Editing an antibody Fv against ZapA

The target is cell division protein ZapA from Pseudomonadota, possibly a single domain of it: MEVKILDKEYLVACPHEAQDGLRKAAMHLDHKMREIRESGKVFGTEKIAVMAALNLTYELIEQSLSSSDTQKYVTEMNDKLDTILSNIK

The starting Fv, with its heavy (H:) and light (L:) chains each numbered sequentially and target residues left unprefixed below: VH: EVQLVESGGGLVQPGGSLRLSCVASGFTVSDDMMNWVRQAPGKGLEWLSYIDGDGGYTYYADSVKGRFTISRDNAKNSMYLQMNSLRAEDTAVYYCVRAKFKIYGPGFVYPADSWGQGTLVTVSS VL: DIVMTQSPLSLPVTPGEPASISCRSSQSLLLLGLQLLDWYLQKPGQSPQLLIYLASNRASGVPDRFSGSGSGTDFTLKISRVEAEDVGVYYCMQNRKYNTFGQGTRLEIK

Folding the sequences together gives this model.
């Protein structure tokens, strides 16, 4: 199955019953990555992808945790991610 | 703590060239977006140009595109603006500005939290 | 291109009274759940300084009498009790797509 994200095609193996879910996920990721690129401040597919992944991970964790737990976890992730992103140019 | 010091301003004739410098202290510029902002006398602010941490990507306002070039030398903790084909309307105070990357909740921001004192460029006959 | 419009452009205020400055953008400033609108103050003879980022977050050292609000295309900066040191020009700036300042609002003590 092929999906298109930020104008690139990816071949992904998946069961037939998962194909609709994968297609929706690829569309959602593509939209977020395009929004980040549109800002004019994040360059390169790798950096855009890392920032999109952070956003999606934050949303996932927020659904699973209380507001105070979410704030603690986000603070910890921000500290680690600042280090990672300072190394991606 | 964090300081940005601009230099290289002065009086220049139309059509001339000038090179502005910004030296940073109290932080390592290689991680931050660095920017030039200008303000004509008695006028508002214009975000002129910026450059990313490793210098691979740049932005220019339409008013200066093709005439100005932003660059950085991370080993010297410095940023530059080469200004060519200067016009009277380029007369302004030029500020060096740091925008530090920051993760905030589900996204990110580049707050412009450090500004230099500015250097005056006057373009006149 | 995103156009930023401030109102009023001139704001005389009696000391101790509140002030409110409006900023409107030609397009939504929402990105990844954040409102990408900042406020700056340029005091007389000084460089601009950041007051508010992400529409509502005060920068370090900014007194709590300053507050920001708004979303989408409409944003407001409020000063609950204006002091003499608040005199200057206030700029909103969008950073959703590149960076664009509003025209500025000159706050003066009357």
């Amino acid at each position: 199955m092929e999906v298109k994200i930020l104008d690139k095609e990816y071949l992904v193996a998946c069961p037939h019953e998962a194909q609709d879910g994968l297609r929706k996920a690829a569309m959602h990721l593509d939209h977020k990555m395009r929004e980040i690129r549109e800002s004019g401040k994040v360059f390169g597919t790798e950096k855009i992808a890392v920032m999109a992944a952070l956003n999606l991970t934050y949303e996932l964790i927020e659904q699973s945790l209380s507001s105070s737990d979410t704030q603690k976890y986000v603070t910890e992730m921000n500290d680690k991610l600042d280090t990672i992103l300072s190394n991606i140019k | 703590e964090v300081q940005l010091v601009e230099s290289g301003g002065g009086l220049v004739q139309p059509g001339g060239s000038l090179r502005l410098s910004c030296v940073a202290s109290g932080f390592t510029v290689s991680d931050d977006m660095m920017n030039w902002v200008r303000q004509a006398p008695g006028k508002g602010l214009e975000w002129l140009s910026y450059i990313d941490g490793d210098g691979g990507y740049t932005y220019y306002a339409d008013s200066v595109k093709g005439r100005f070039t932003i660059s950085r030398d991370n080993a010297k903790n410095s940023m530059y603006l080469q200004m060519n084909s200067l016009r009277a309307e380029d007369t302004a105070v030029y500020y060096c500005v740091r925008a530090k990357f920051k993760i905030y909740g589900p996204g990110f921001v580049y707050p412009a939290d450090s500004w230099g004192q500015g250097t005056l460029v006057t373009v006149s006959s | 291109d995103i156009v930023m419009t401030q109102s009023p452009l001139s704001l005389p205020v009696t000391p101790g009274e509140p002030a409110s400055i409006s900023c409107r953008s030609s397009q939504s400033l929402l990105l990844l759940g954040l409102q990408l609108l900042d406020w700056y103050l340029q005091k007389p003879g000084q460089s601009p300084q950041l007051l508010i980022y992400l529409a509502s977050n005060r920068a370090s050292g900014v007194p709590d009498r300053f507050s920001g609000s708004g979303s989408g295309t409409d944003f407001t900066l409020k000063i609950s009790r204006v002091e003499a040191e608040d005199v200057g020009v206030y700029y909103c700036m969008q950073n959703r797509k590149y960076n664009t300042f509003g025209q500025g609002t000159r706050l003066e003590i009357k």

However plausible they look, the structures and binding effects described here were computed, not measured.

Mutant 1. Introduced into the starting binder, H:F108A/L:L31K was a large predicted setback for binding. H:F108, in CDR-H3, had rested against I36, V42 and M51, and L:L31, in CDR-L1, against E35. The mutant could not be placed reliably on the target. Alanine removed an aromatic ring from a hydrophobic patch and lysine added a charge, but their effects could not be separated.

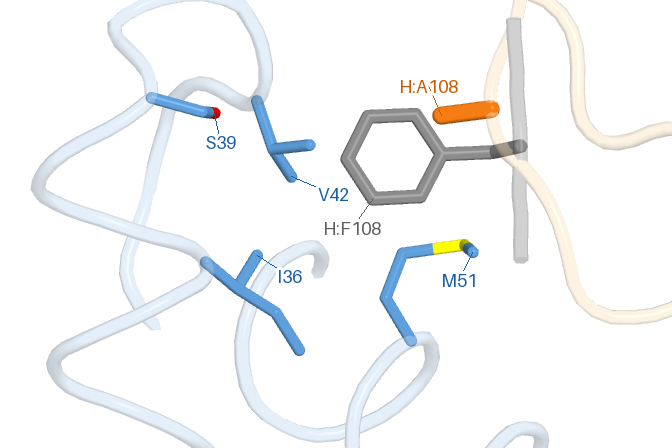
H:F108A near I36, S39, V42 and M51, with the old side chain in gray, the new one in orange and target residues in blue. Here and below, any dashes link polar atoms that lie close in one sampled model; the discussion ignores those that don't recur across predictions.

Mutant 2. Binding-wise, the H:Y110V variant was predicted to be improved. Valine at this CDR-H3 position touched K41, as tyrosine had. Nearby, H:F101 traded M51 for V42, and H:F108 traded I36 for K41. The smaller side chain may have let both rings settle against the target's G40–F43 loop. This became the best design so far.

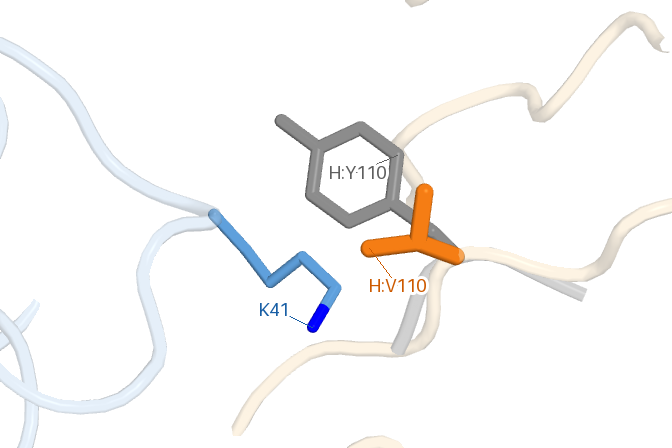
H:Y110V beside K41.

Mutant 3. The modelled effect of H:F101H/H:P106I was a sharp drop in target engagement relative to the best design so far. In CDR-H3, H:F101 had contacted V42, while H:P106 had leaned on Y58 and hydrogen-bonded to N55 through its backbone. No dependable complex emerged. A more polar ring beside valine, or the loss of proline's constraint on the loop, could have been responsible.

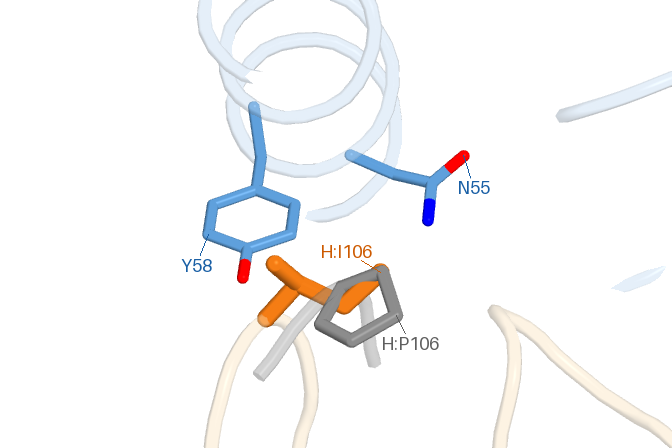
H:P106I with N55 and Y58.

Mutant 4. In this binder, H:P111I/L:A59F was a predicted improvement for binding. Neither position, in CDR-H3 and CDR-L2 respectively, touched the target consistently before or after, so the contacts did not explain the gain. An indirect effect on loop shape was possible. Both edits were carried forward.

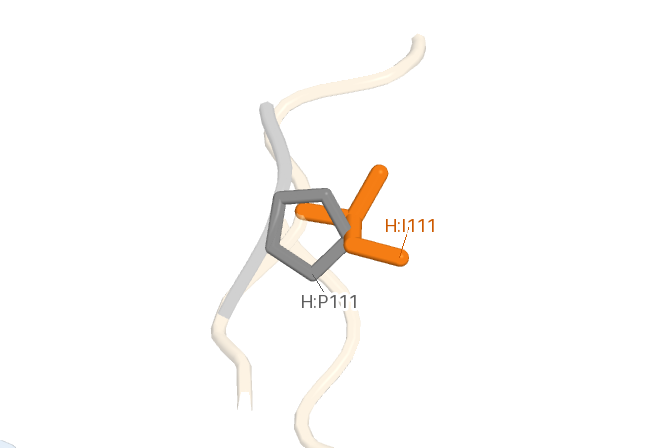
H:P111I, with no target residue close enough to be drawn.

Mutant 5. For binding, the H:Y57E/L:L36H/L:N95S variant was computed to be improved. Glutamate at H:57, in CDR-H2, kept tyrosine's contact with F43, and serine at L:95, in CDR-L3, kept the backbone hydrogen bond to K41. L:36, in CDR-L1, made no lasting target contact either way. A new salt bridge joined the unedited H:D54 to K47 and may have contributed, though no single edit could be credited. All three entered the best design so far.

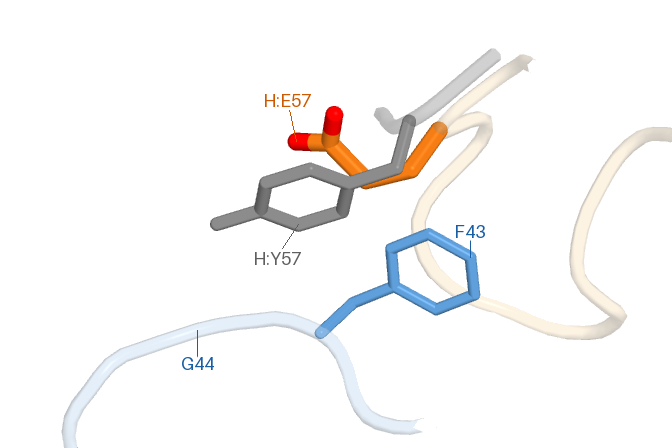
H:Y57E with F43 and G44.

Mutant 6. With H:F108L/L:Y98E/L:N99S, predicted target engagement fell far below that of the best design so far. H:F108 had lain against K41, V42 and M51. In CDR-L3, L:Y98 had touched G40 and formed backbone hydrogen bonds with S39 and K41, while L:N99 had hydrogen-bonded to K41. The mutant's placement was uncertain, perhaps because three residues gripping the same target loop changed at once.

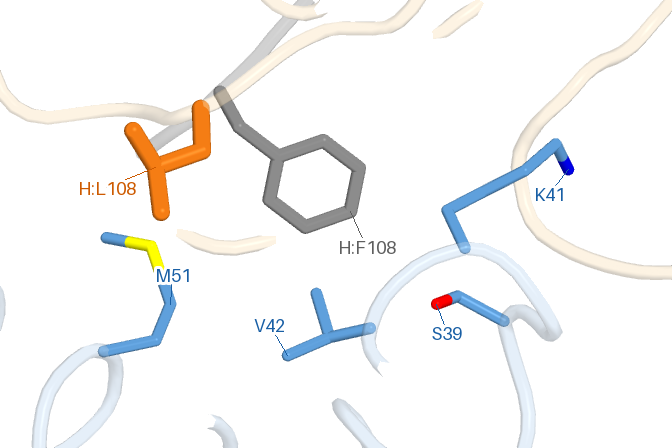
H:F108L, overlaid on the earlier design's pose, with S39, K41, V42 and M51.

Mutant 7. Introduced on its own, H:F108H was a predicted setback for binding. Histidine retained only M51 of phenylalanine's three partners. H:Y50 picked up a contact with K41, but L:L32 lost its contact with M51. This single edit suggested that the site preferred a larger, nonpolar ring, able to reach both V42 and the hydrocarbon stem of K41.

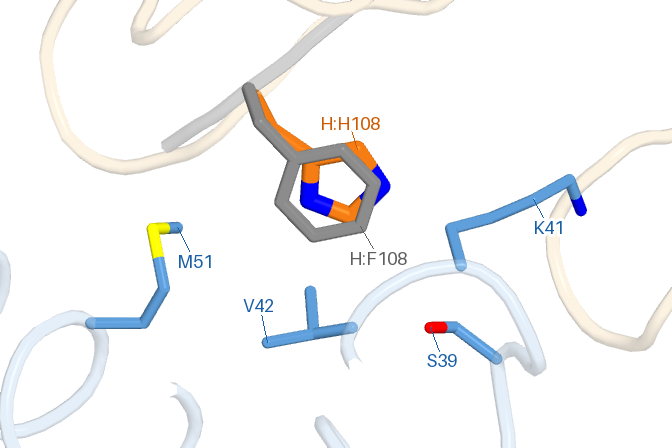
H:F108H among S39, K41, V42 and M51.

Mutant 8. In predicted binding, the H:G105L variant was essentially unchanged. Glycine in CDR-H3 had only grazed Y58, whereas leucine reached L54, Y58 and M77. The added hydrophobic contact may have been offset by the loss of glycine's backbone freedom. The edit was not kept.

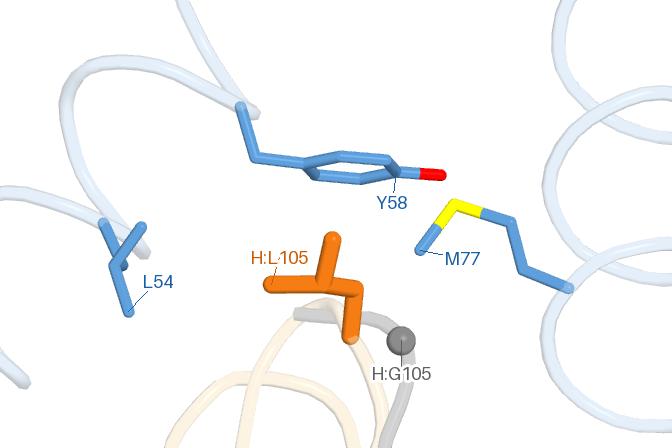
H:G105L with L54, Y58 and M77, the old binder overlaid on the new pose.

Mutant 9. The computed effect of H:Y50R/H:G105K/H:G107A was greatly reduced target engagement. Arginine at H:50, in CDR-H2, preserved the hydrogen bond to the G40 backbone and added contact with F43. Lysine lay against Y58, and alanine, like glycine, only brushed M51. H:F108 regained I36, but L:L32 lost M51. K41 gained hydrogen bonds from L:H36 and L:S95 while losing those from L:Y98 and L:N99. Extra positive charge near a lysine-bearing surface may have contributed, as may crowding at H:107.

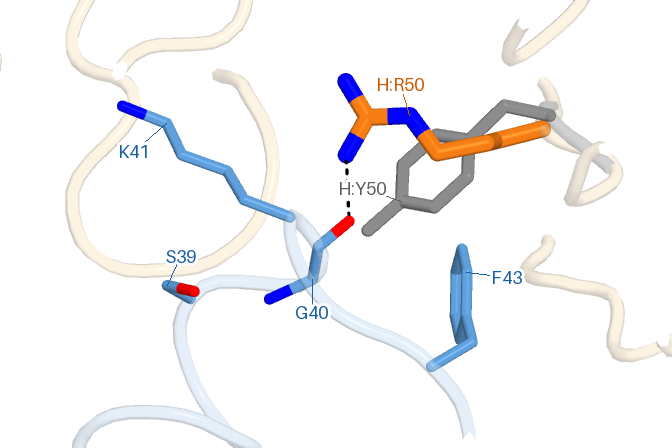
H:Y50R with S39, G40, K41 and F43, the old binder overlaid on the new pose.

Mutant 10. Placed in the best design so far, L:S95F was a modelled setback for binding. Serine had made a backbone hydrogen bond to K41; phenylalanine lost it and only skimmed S39 and K41. Since asparagine had also supported that bond, the bulky ring probably kept the backbone from approaching closely enough.

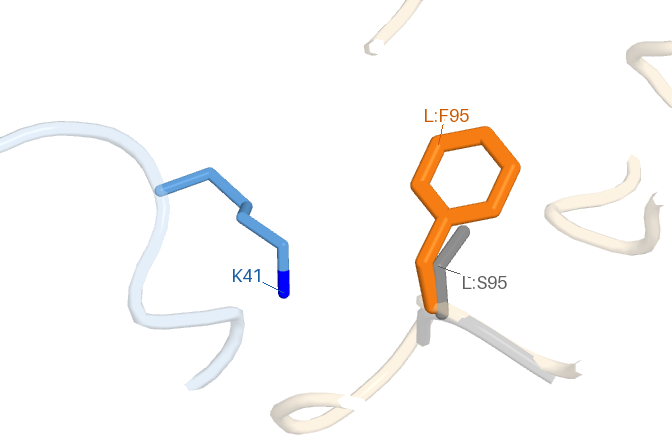
L:S95F beside K41, the old binder overlaid on the new pose.

Mutant 11. Binding-wise, the L:L32F/L:R96H variant was predicted to be severely impaired. Leucine in CDR-L1 had touched K32, I36, M51 and N55, and phenylalanine kept all but M51. L:R96, in CDR-L3, had by now a salt bridge with E35, rather than with E38 as at the start. Histidine, shorter and mostly uncharged, lost it and scarcely reached S39. Either loss could have outweighed a new contact between H:Y50 and F43.

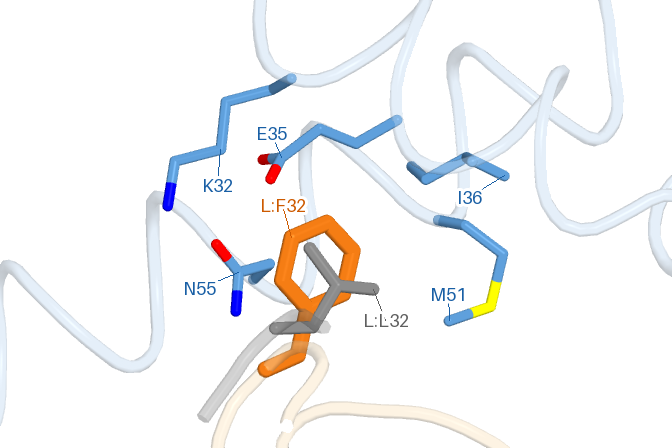
L:L32F among K32, E35, I36, M51 and N55.

Mutant 12. The effect of L:L31Y was a steep fall in predicted target engagement. Leucine had rested against E35, on a target helix, but tyrosine yielded no trustworthy arrangement of the complex. The long, rigid ring may have fitted poorly where a compact, branched side chain had sat.

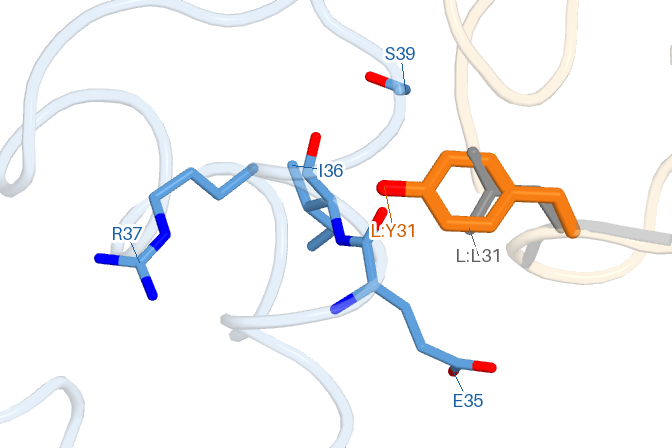
L:L31Y, overlaid on the earlier design's pose, with E35, I36, R37 and S39.

Mutant 13. Introduced together, H:Y50L/H:I103V/H:G107A amounted to a major predicted setback for binding. Leucine at H:50 touched F43 but had no hydroxyl to bond with the G40 backbone. Shortening H:I103, in CDR-H3, replaced its M51 contact with a glancing one to L54. Alanine at H:107 remained marginal to M51, and L:L32 lost that residue too. The binder thus gave up both a polar anchor and hydrophobic cover, either of which may have mattered.

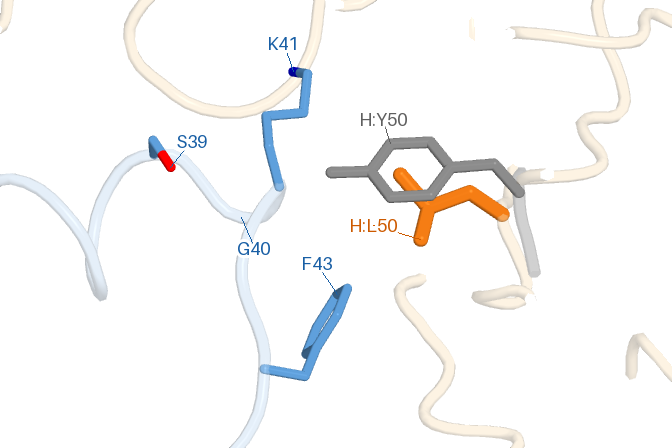
H:Y50L with S39, G40, K41 and F43.

Mutant 14. As for binding, the L:L31K variant was computed to be heavily impaired. Leucine's contact with E35 gave way to a complex that could not be modelled with confidence. Lysine might have seemed a natural partner for glutamate, but the position apparently valued leucine's nonpolar shape more. This edit might also have been enough to account for mutant 1, although the background differed.

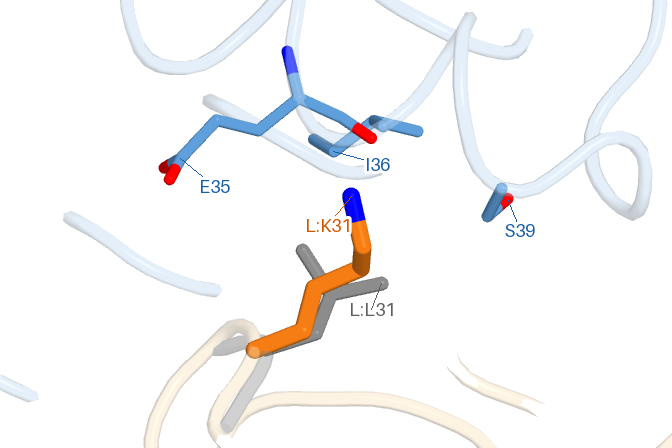
L:L31K, overlaid on the earlier design's pose, with E35, I36 and S39.

Mutant 15. Under L:L31Q/L:N99D, modelled target engagement was much lower than for the best design so far. Glutamine kept the E35 contact and added a hydrogen bond to its backbone, while aspartate turned the hydrogen bond with K41 into a salt bridge. H:D54, H:I103 and H:G105 gained contacts with K89, D82 and N78 respectively, and L:L32 lost M51. The gains did not explain the result, though polar contacts must repay the cost of shedding water and need not help.

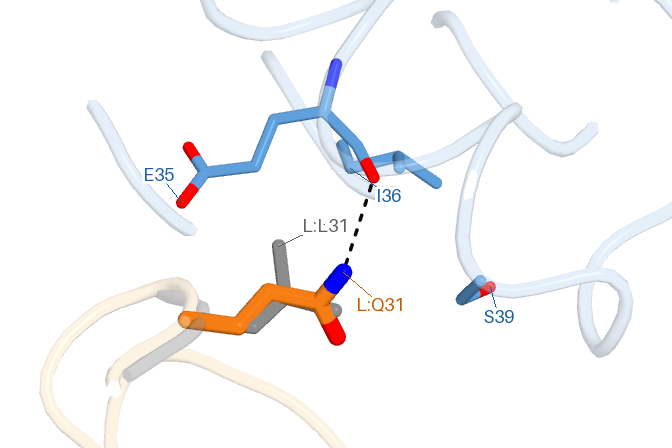
L:L31Q with E35, I36 and S39, the old binder overlaid on the new pose.

Mutant 16. In this binder, H:D52F/H:G107M/H:F108S was a large computed setback for binding. Phenylalanine at H:52, in CDR-H2, touched F43 as aspartate had. Methionine at H:107 found no stable partner, and serine at H:108 lost K41 and V42, retaining just a trace of contact with M51. H:F101 also lost V42, H:P106 its bond to N55, and L:L32 its hold on M51. The spread of losses suggested that CDR-H3 had become less well seated.

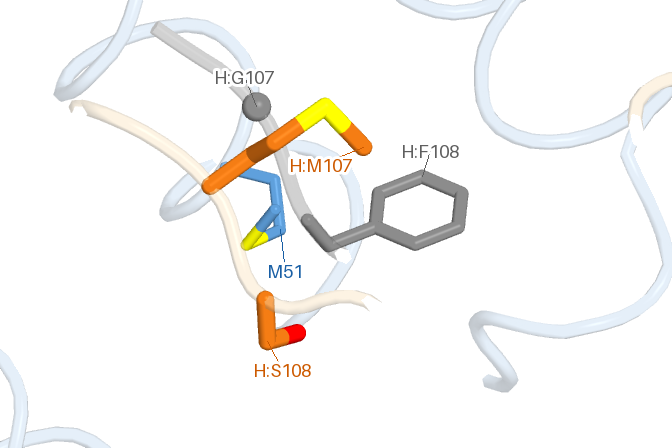
H:F108S and H:G107M near M51, the old binder overlaid on the new pose.

Mutant 17. Binding-wise, the H:I103F/H:F108D/L:K97Q variant was expected to be strongly impaired. H:I103 and H:F108 had both contacted M51, the latter also K41 and V42, whereas L:K97, in CDR-L3, had only skirted E38 and S39. No reliable binding mode was found. Putting a carboxylate against a hydrophobic patch was a plausible cause, but that edit was not tested alone.

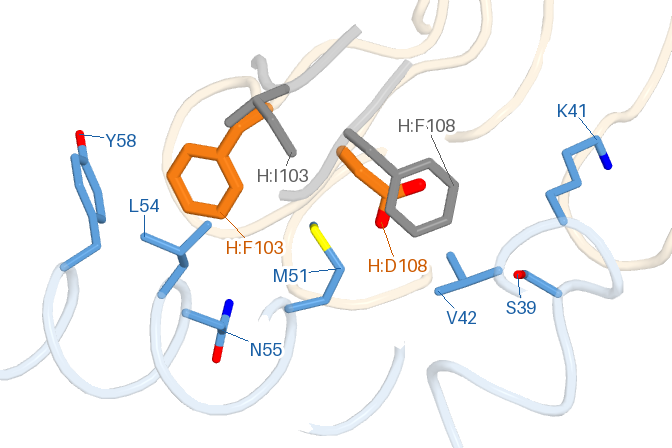
H:I103F and H:F108D with S39, K41, V42, M51, L54, N55 and Y58.

Mutant 18. The predicted effect of H:D52Y/H:G107E was a large reduction in target engagement. Aspartate had sat against F43, while tyrosine made only faint contact with K41 and F43. Glutamate at H:107 came no more firmly onto M51 than glycine had. Both the H:D54 salt bridge to K47 and the L:L32 contact with M51 disappeared, suggesting that one or both larger side chains had displaced their neighbours.

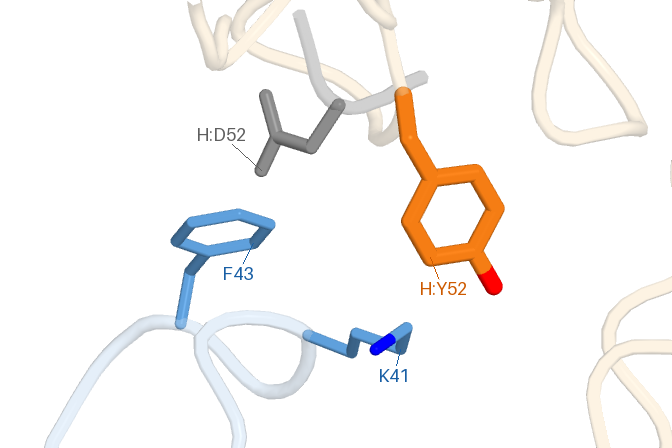
H:D52Y with K41 and F43.

The best design overall was mutant 5, which carried H:Y57E/H:Y110V/H:P111I/L:L36H/L:A59F/L:N95S. It was predicted to bind far better than the starting Fv, with moderate confidence in the modelled interface.

Its sequence was: VH: EVQLVESGGGLVQPGGSLRLSCVASGFTVSDDMMNWVRQAPGKGLEWLSYIDGDGGETYYADSVKGRFTISRDNAKNSMYLQMNSLRAEDTAVYYCVRAKFKIYGPGFVVIADSWGQGTLVTVSS VL: DIVMTQSPLSLPVTPGEPASISCRSSQSLLLLGLQHLDWYLQKPGQSPQLLIYLASNRFSGVPDRFSGSGSGTDFTLKISRVEAEDVGVYYCMQSRKYNTFGQGTRLEIK

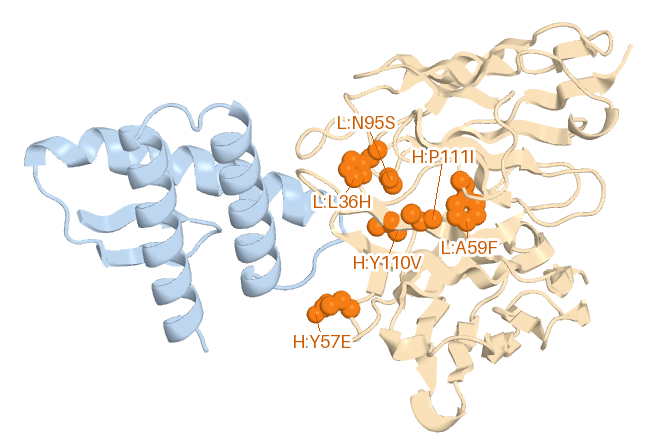
The whole final complex, with the target in pale blue, the binder in pale orange and side chains that differ from the start as orange spheres.

Against ZapA, the predictions favored a binder that gripped the G40–F43 loop while covering the nearby helical surface with nonpolar side chains. That meant phenylalanine at H:108 across K41, V42 and M51, supported by H:F101 on V42, H:I103 on M51 and a compact valine at H:110. They also favored leucine at L:31 against E35 and at L:32 against I36 and M51. Loss of the contact between L:L32 and M51 recurred among the weaker designs.

Around this core, the favored design had hydrogen bonds from H:Y50 to G40, H:P106 to N55, L:Y98 to S39 and K41, and L:S95 and L:N99 to K41. Salt bridges linked H:D54 to K47 and L:R96 to E35, and H:D52 and H:E57 flanked F43. Many of these positions were changed only in combination or not at all, leaving their individual worth uncertain.

The clearest things to avoid, according to the predictions, were histidine at H:108, tyrosine or lysine at L:31, and phenylalanine at L:95. Every mutant replacing H:G107 also fared poorly, though always alongside other edits. Extra contacts alone, whether polar or hydrophobic, did not ensure better predicted binding.